Changing a nanobody against L-threonine aldolase

The target was the low-specificity L-threonine aldolase of Cytobacillus firmus, in this sequence: MRERLAEDHENAQYLAQQLGQIKGIEIVNQVDTNIIVADVKNLKMNSSEFVEKLRAEGVLSGTFGPSYVRFVTHYDVNRSQLEHAITAIQKTADQII

The starting binder was this nanobody, numbered sequentially along its chain like the target: QVQLVESGGGLVQAGDSLRLSCAASGLAESIYYMGWFRQAPGREREFVASIEKDGTAIYGTDSVKGRFAISRDNAKNTMYLQMNSLKPEDTAVYYCAAGLGDFSNDEDDYWGQGTQVTVSS

Folding the sequences together gives this model.
Amino acid sequence: MRERLAEDHENAQYLAQQLGQIKGIEIVNQVDTNIIVADVKNLKMNSSEFVEKLRAEGVLSGTFGPSYVRFVTHYDVNRSQLEHAITAIQKTADQII
Amino acid sequence: QVQLVESGGGLVQAGDSLRLSCAASGLAESIYYMGWFRQAPGREREFVASIEKDGTAIYGTDSVKGRFAISRDNAKNTMYLQMNSLKPEDTAVYYCAAGLGDFSNDEDDYWGQGTQVTVSS
């Protein structure tokens, strides 16, 4: 458990770094916990639509207003699930509506 | 349904403090997260801070972290934003927002009507 806090921090920061490289996504919080807030206003879909498409890929997220999406990295998330989430987020962001 | 009512805005001098409040009613016990956004004239609405039901606080840019503190009283279904060392750049309409689900809930966010904060130099 002790080392899980460091891994959770590392996973959240890695996720935030990867998401911030995606065209149309901006990370708007300082990622010093396991919570990441992304502004998706520059995508061709709103936050609700983004969250729904991610759910279809098996990735859970939440909305925060019409252009913000919240991601939470639970401490029981392994690297494979994290990479799947990144892939699904990139795929969803590349969709043109 | 959730209704949100902001209060505590006003006109202050640079360097002053203000405390904003957002009282929730209706299905307020189901509120999972609450937050503050602000919108200055001619600018897009921007995230200021939010707070989860468990008290975890999330802050936007460095410019508000360290000066603003968000808190909530779950018993009163009320969220607060303590704004210290106010700057003219903090002038905006401040909006309270709340949502009922942790993740992937199909419910819309709820918004208040906003409260004006004006910081003169």

All structures and binding effects described here were predicted by computer, and none was measured in a laboratory.

The first mutant combined I58G in CDR2 with F103W in CDR3, and was a poorer predicted binder than the starting design. Binder I58 had rested against target N29 and I35, and binder F103 against target S61 and V72. The mutant could not be placed reliably on the target. Glycine removes a side chain and tryptophan needs more room, so either could have been responsible.

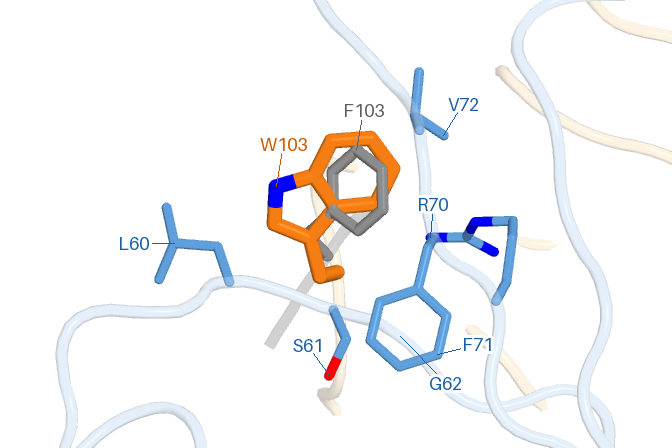
F103W near target L60, S61 and V72, with the old side chain gray, the new one orange and target residues blue. These views use one predicted model apiece and draw its polar contacts as dashes; the text follows the consensus of the predictions, so the two can differ.

With D106E and D109N, both in CDR3, the nanobody became a far better predicted binder. Binder D106 had only grazed target E52, whereas the longer glutamate lay against target S48 and made a backbone hydrogen bond to target T63. Binder N109 gave up the aspartate's contact with target F64, kept its hydrogen bond to the target G65 backbone and added one to T63. Binder S104 also paired backbone to backbone with T63. Extra reach and a neutral amide probably helped the loop settle along this strand. Both changes were carried forward.

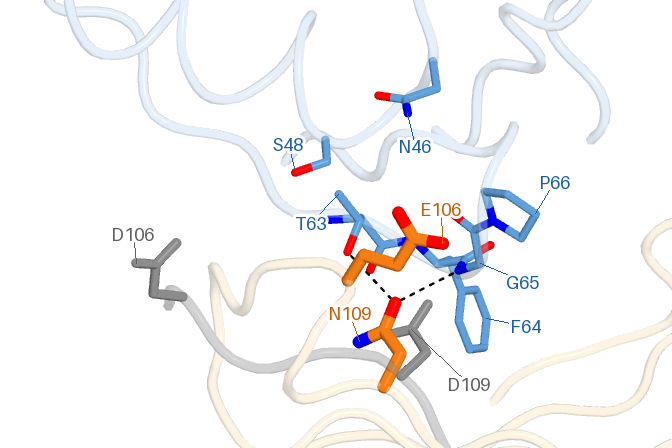
D106E and D109N near target S48, T63 and G65, with the old binder laid onto the new pose.

E52F in CDR2 and A98I in CDR3 gave a far poorer predicted binder than the best design so far. Binder E52 had touched target I35 and formed a salt bridge with target R70. Phenylalanine touched both but could not pair with the charge, and binder Y33 lost its hold on R70 and the target T63 backbone. Binder residue 98 made no lasting target contact in either form, making the lost salt bridge the likelier cause.

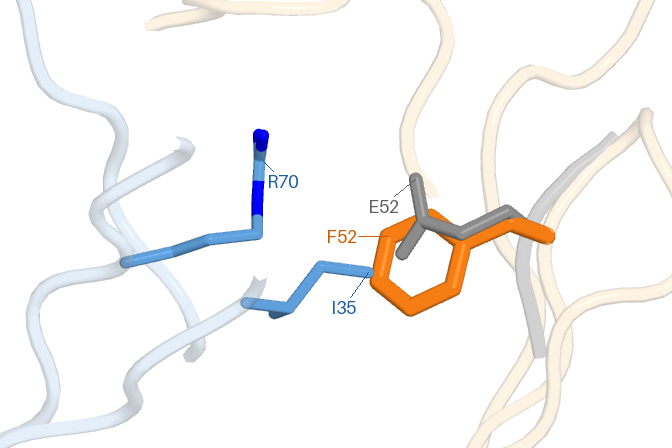
E52F beside target I35 and R70.

After Y32W in CDR1 and N105D in CDR3, the mutant was neither a better nor a poorer predicted binder to any clear degree. Either ring at binder position 32 merely brushed target R70. Binder N105 had hydrogen bonded to target E52, while the aspartate, a poor partner for another acid, made a backbone hydrogen bond to target T63 instead. The exchange may have evened out, and neither change was kept.

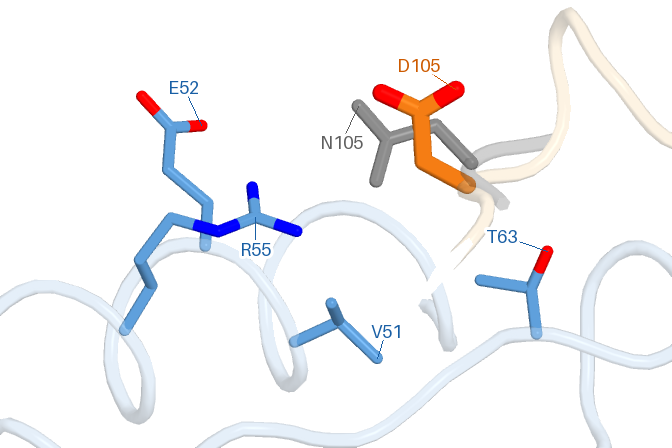
N105D near target E52, R55 and T63.

The CDR3 pair F103Y and S104L made a far poorer predicted binder. Binder F103 had lain against target L60 and S61, with binder S104 paired to the target T63 backbone. No dependable pose emerged for the mutant. A leucine might crowd a place where backbones meet closely, but this pair could not separate that effect from the tyrosine's.

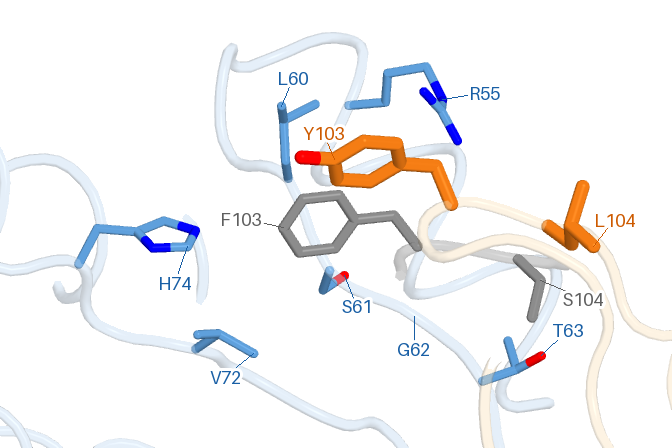
F103Y and S104L near target L60, S61 and T63.

Y33D in CDR1, together with S104T in CDR3, also produced a far poorer predicted binder. Binder Y33 had hydrogen bonded to the target T63 backbone and leaned on target F64 and R70. Aspartate lacks that reach and broad surface, while threonine adds a branch beside the backbone pairing at binder position 104. The mutant's position was too uncertain to test either explanation.

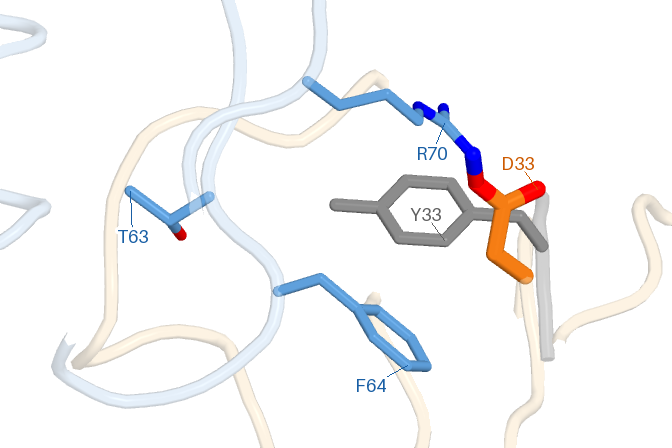
Y33D near target T63, F64 and R70.

When F103I accompanied S104T, the result was a far poorer predicted binder, again without a trustworthy pose. Both new side chains branch right next to the backbone, which restricts the shapes a loop can take. That may have hindered CDR3 from lying along target L60, S61 and T63.

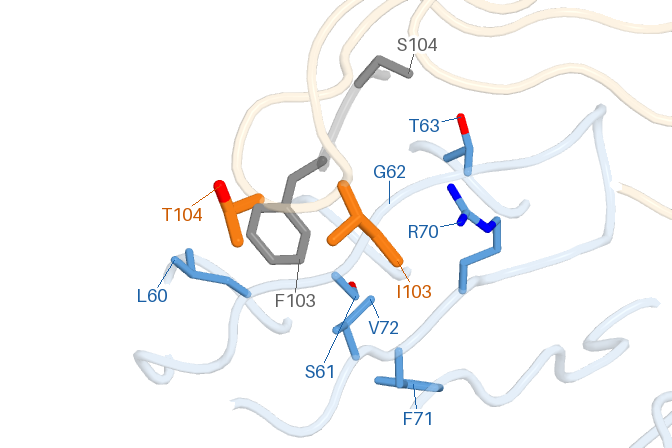
F103I and S104T near target L60, S61 and T63.

A mutant carrying S104L and E106L was a far poorer predicted binder. Both original CDR3 residues had made backbone hydrogen bonds with target T63, and binder E106 had also touched target S48. The new contacts could not be established, but bulky, oily side chains plausibly suited this polar stretch badly.

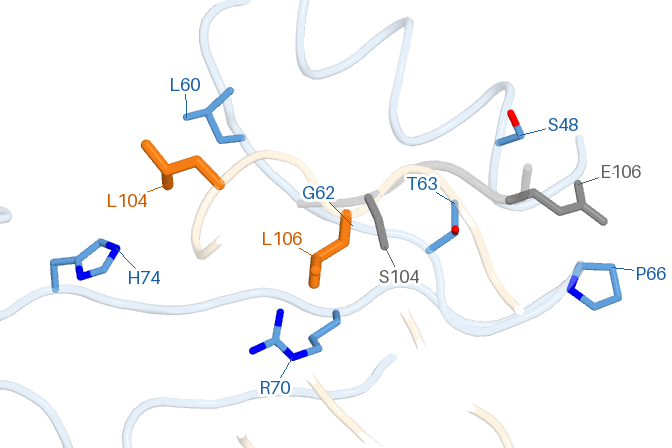
E106L and S104L near target S48, T63 and P66, with the mutant laid onto the earlier design's pose.

Y33V in CDR1 and N105S in CDR3 yielded a poorer predicted binder. The valine still touched target F64 and R70 but had no hydroxyl to bond to the target T63 backbone. The short serine lost the asparagine's hydrogen bond to target E52 and only skimmed target S48 and T63. Binder D102 also lost its salt bridge with R70. Nonpolar contact apparently did not make up for these polar links.

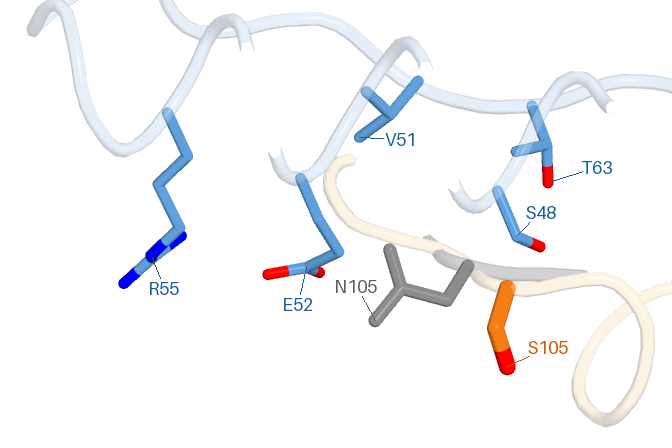
N105S near target S48, E52 and T63.

Pairing F103I with S104R led to a far poorer predicted binder. The changes removed the ring beside target L60 and S61 and put a long, charged side chain where CDR3 met target T63. No reliable pose was found, though the result fitted the idea that binder position 104 had little room.

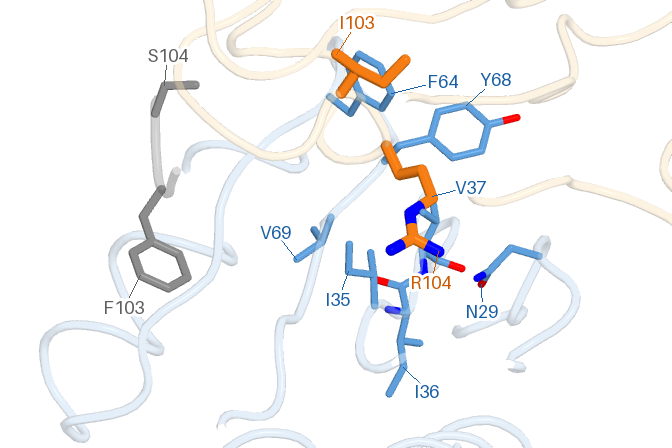
F103I and S104R, with the mutant laid onto the earlier design's pose and target N29, I35, V37 and F64 among the residues drawn.

A97T and F103L, both in CDR3, left the nanobody about as good a predicted binder as before. Leucine preserved the phenylalanine's contacts with target L60 and S61, suggesting that they did not require a ring. Threonine made less contact with target F64 than alanine had. Binder S50 also lost touch with F64, and binder D102 lost its salt bridge to target R70, without evident cost. The changes were not kept.

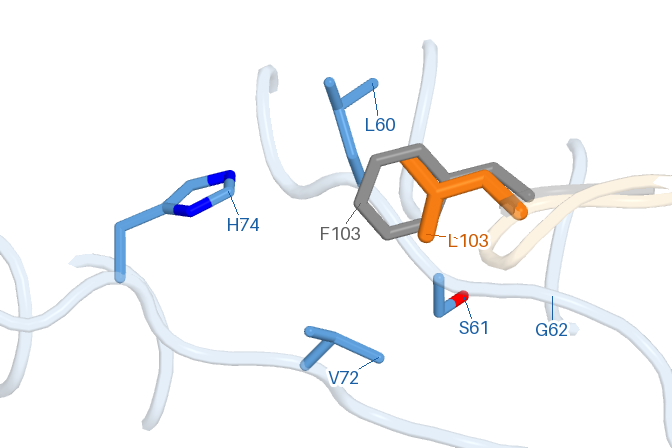
F103L near target L60, S61 and V72.

The mutant with Y32D in CDR1 and S104L in CDR3 was a poorer predicted binder. The aspartate formed a salt bridge with target R70, which the tyrosine had hardly reached. However, the leucine lost the serine's backbone pairing with target T63 and had no stable target contact, and framework residue F47 of the binder left target F64. The new charge pair seemingly could not offset these losses.

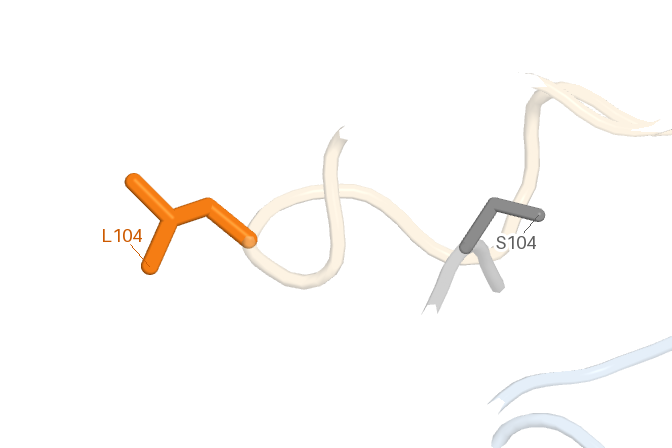
S104L with the old binder laid onto the new pose and no target residue close enough to be drawn.

D102E and F103Y in CDR3 made a far better predicted binder. Binder E102 kept the aspartate's backbone hydrogen bond to target R70 but exchanged its salt bridge for a hydrogen bond to target H74. Binder Y103 stayed against target L60 and S61, touched V72, and added a hydrogen bond to H74 and a backbone one to target R55. The longer acid and the added hydroxyl probably both suited the histidine. Tyrosine's earlier poor showing therefore pointed toward its partner, S104L. Both changes joined the best design so far.

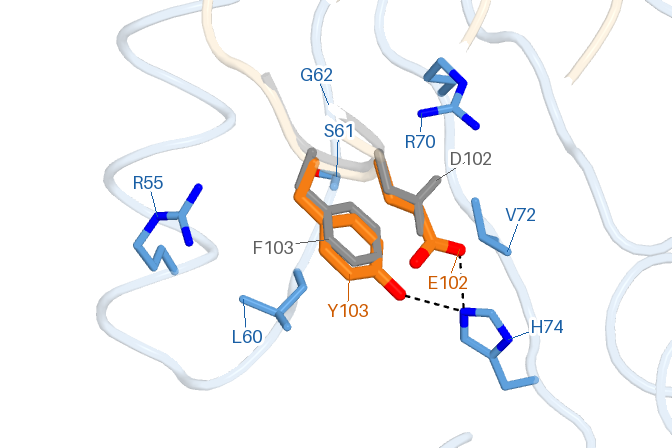
F103Y and D102E near target R55, L60, R70 and H74.

Introducing G101Q and N109V into CDR3 gave a poorer predicted binder than this new design. Glutamine, like glycine, scarcely met target R70. Valine has no polar side-chain atoms, and the asparagine's hydrogen bonds to target T63 and G65 disappeared. Binder Y103 and E106 lost backbone hydrogen bonds too, suggesting that N109 had helped anchor the loop.

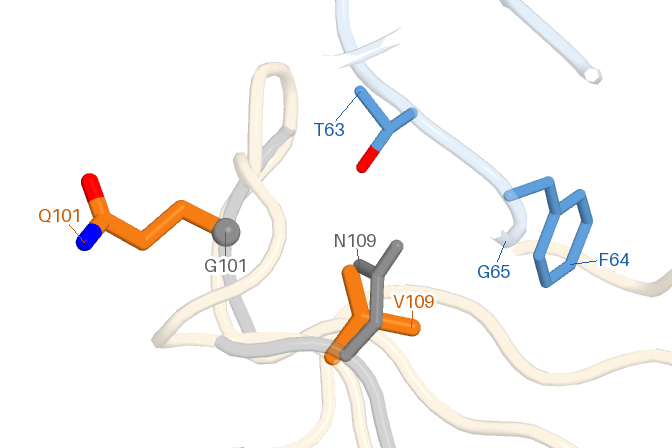
N109V and G101Q, with target T63, F64 and G65.

With S50G in CDR2 and Y103E in CDR3, the mutant was a far poorer predicted binder. Glycine lost the serine's contact with target F64. Glutamate retained the backbone hydrogen bond to target R55 and the contact with L60, but not the tyrosine's contacts with target S61, V72 and H74. A charged group was probably a poor substitute for a ring on this partly nonpolar patch, though the glycine may have contributed.

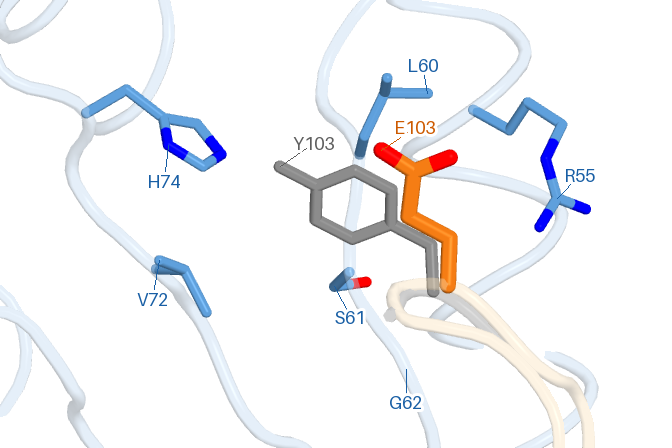
Y103E near target R55, L60, V72 and H74.

Y103F and E106H in CDR3 resulted in a comparable predicted binder. Phenylalanine kept the contacts with target L60, S61 and V72 but lost the hydrogen bonds to target H74 and R55. Histidine preserved the glutamate's backbone bond to target T63 and hydrogen bonded to target S47 and the backbones of S48 and G65. Gains at one position may have balanced losses at the other, and the best design so far stayed unchanged.

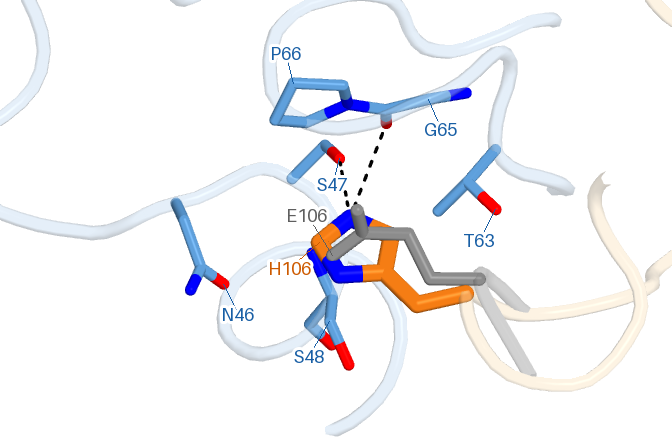
E106H near target S47, S48, T63 and G65.

Combining Y33E in CDR1 with S50K in CDR2 produced a far poorer predicted binder. The glutamate gained a salt bridge with target R70 but lost the tyrosine's hydrogen bond to the target T63 backbone. Lysine, like serine, touched target F64, but it brought a positive charge close to R70. Framework contacts with target V37, K41 and Y68 also vanished. Repulsion and the missing ring may both have unsettled the interface.

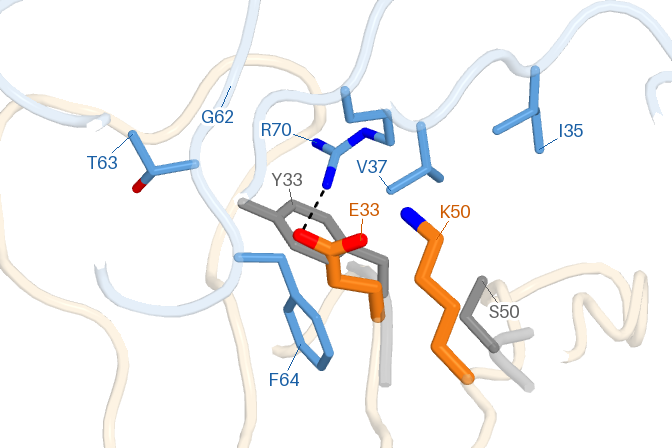
Y33E and S50K near target T63, F64 and R70.

I58T in CDR2 and S104A in CDR3 gave a better predicted binder. Threonine kept the isoleucine's contacts with target N29 and I35 and added hydrogen bonds to N29 and the target Q30 backbone, as suits a small hydroxyl-bearing residue beside a polar loop. Alanine preserved the serine's backbone bonds with target T63, so small size seemed to matter more there than a hydroxyl. The new bonds pointed to threonine as the source of the gain, though it was not tested alone. Both changes were kept.

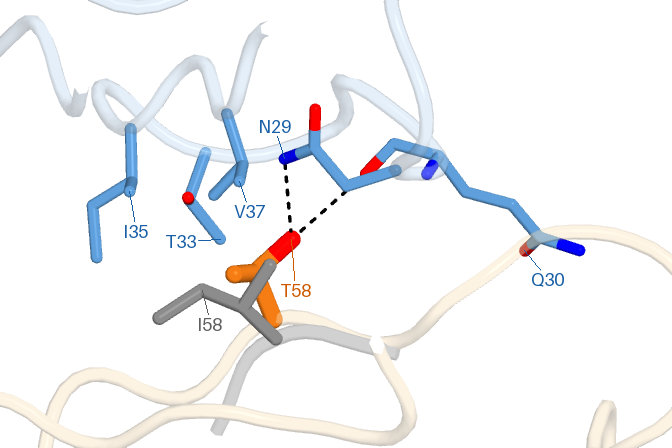
I58T near target N29, Q30 and I35.

A97Y and Y103D in CDR3 made a far poorer predicted binder. Binder Y97 kept the alanine's contact with target F64 and added hydrogen bonds to target T63 and G65. Binder D103 still met target R55 and L60 but lost S61 and H74, and the framework salt bridge from binder E44 to target K41 broke. The acid at 103 may again have been costly, or the large tyrosine may have shifted the binder.

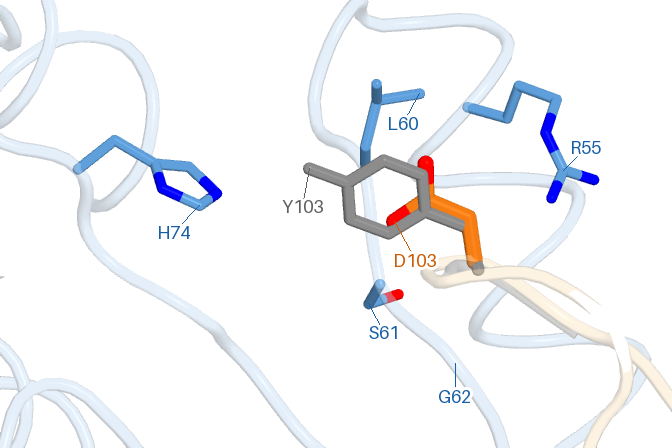
Y103D near target R55, L60, S61 and H74.

The best design overall carried I58T, D102E, F103Y, S104A, D106E and D109N. It was a far better predicted binder than the start, with a confidently modelled interface and this sequence: QVQLVESGGGLVQAGDSLRLSCAASGLAESIYYMGWFRQAPGREREFVASIEKDGTATYGTDSVKGRFAISRDNAKNTMYLQMNSLKPEDTAVYYCAAGLGEYANEEDNYWGQGTQVTVSS

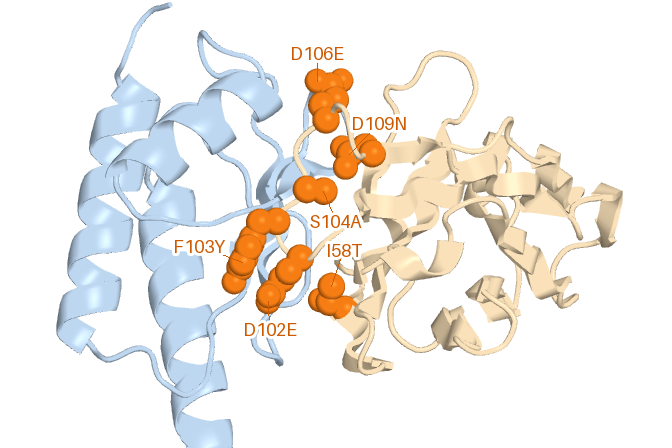
The final complex, with the target pale blue, the binder pale orange and side chains that differ from the start as orange spheres.

Because changes came in pairs, the preferences at single positions remain inferences. The predictions favored a CDR3 lying closely along the target strand around T63. That called for alanine or serine at binder position 104, asparagine at 109 to bond with target T63 and G65, and glutamate or histidine at 106 beside target S48. Glutamate at binder 102 and tyrosine at 103 together reached target H74, with the ring covering target L60 and S61. Phenylalanine and leucine also appeared tolerable at 103.

Elsewhere, the predictions favored binder Y33 against target T63, F64 and R70, an acid at binder 52 to pair with R70, and threonine at binder 58 for target N29 and Q30. Small residues at binder 50 and 97 and framework F37 met target F64, while framework E44 paired with target K41. The changes to avoid, judging by these predictions, were anything larger than serine at binder 104, acids or isoleucine at 103, loss of the tyrosine at 33, nonpolar replacements at 52, 106 or 109, and a positive charge near target R70.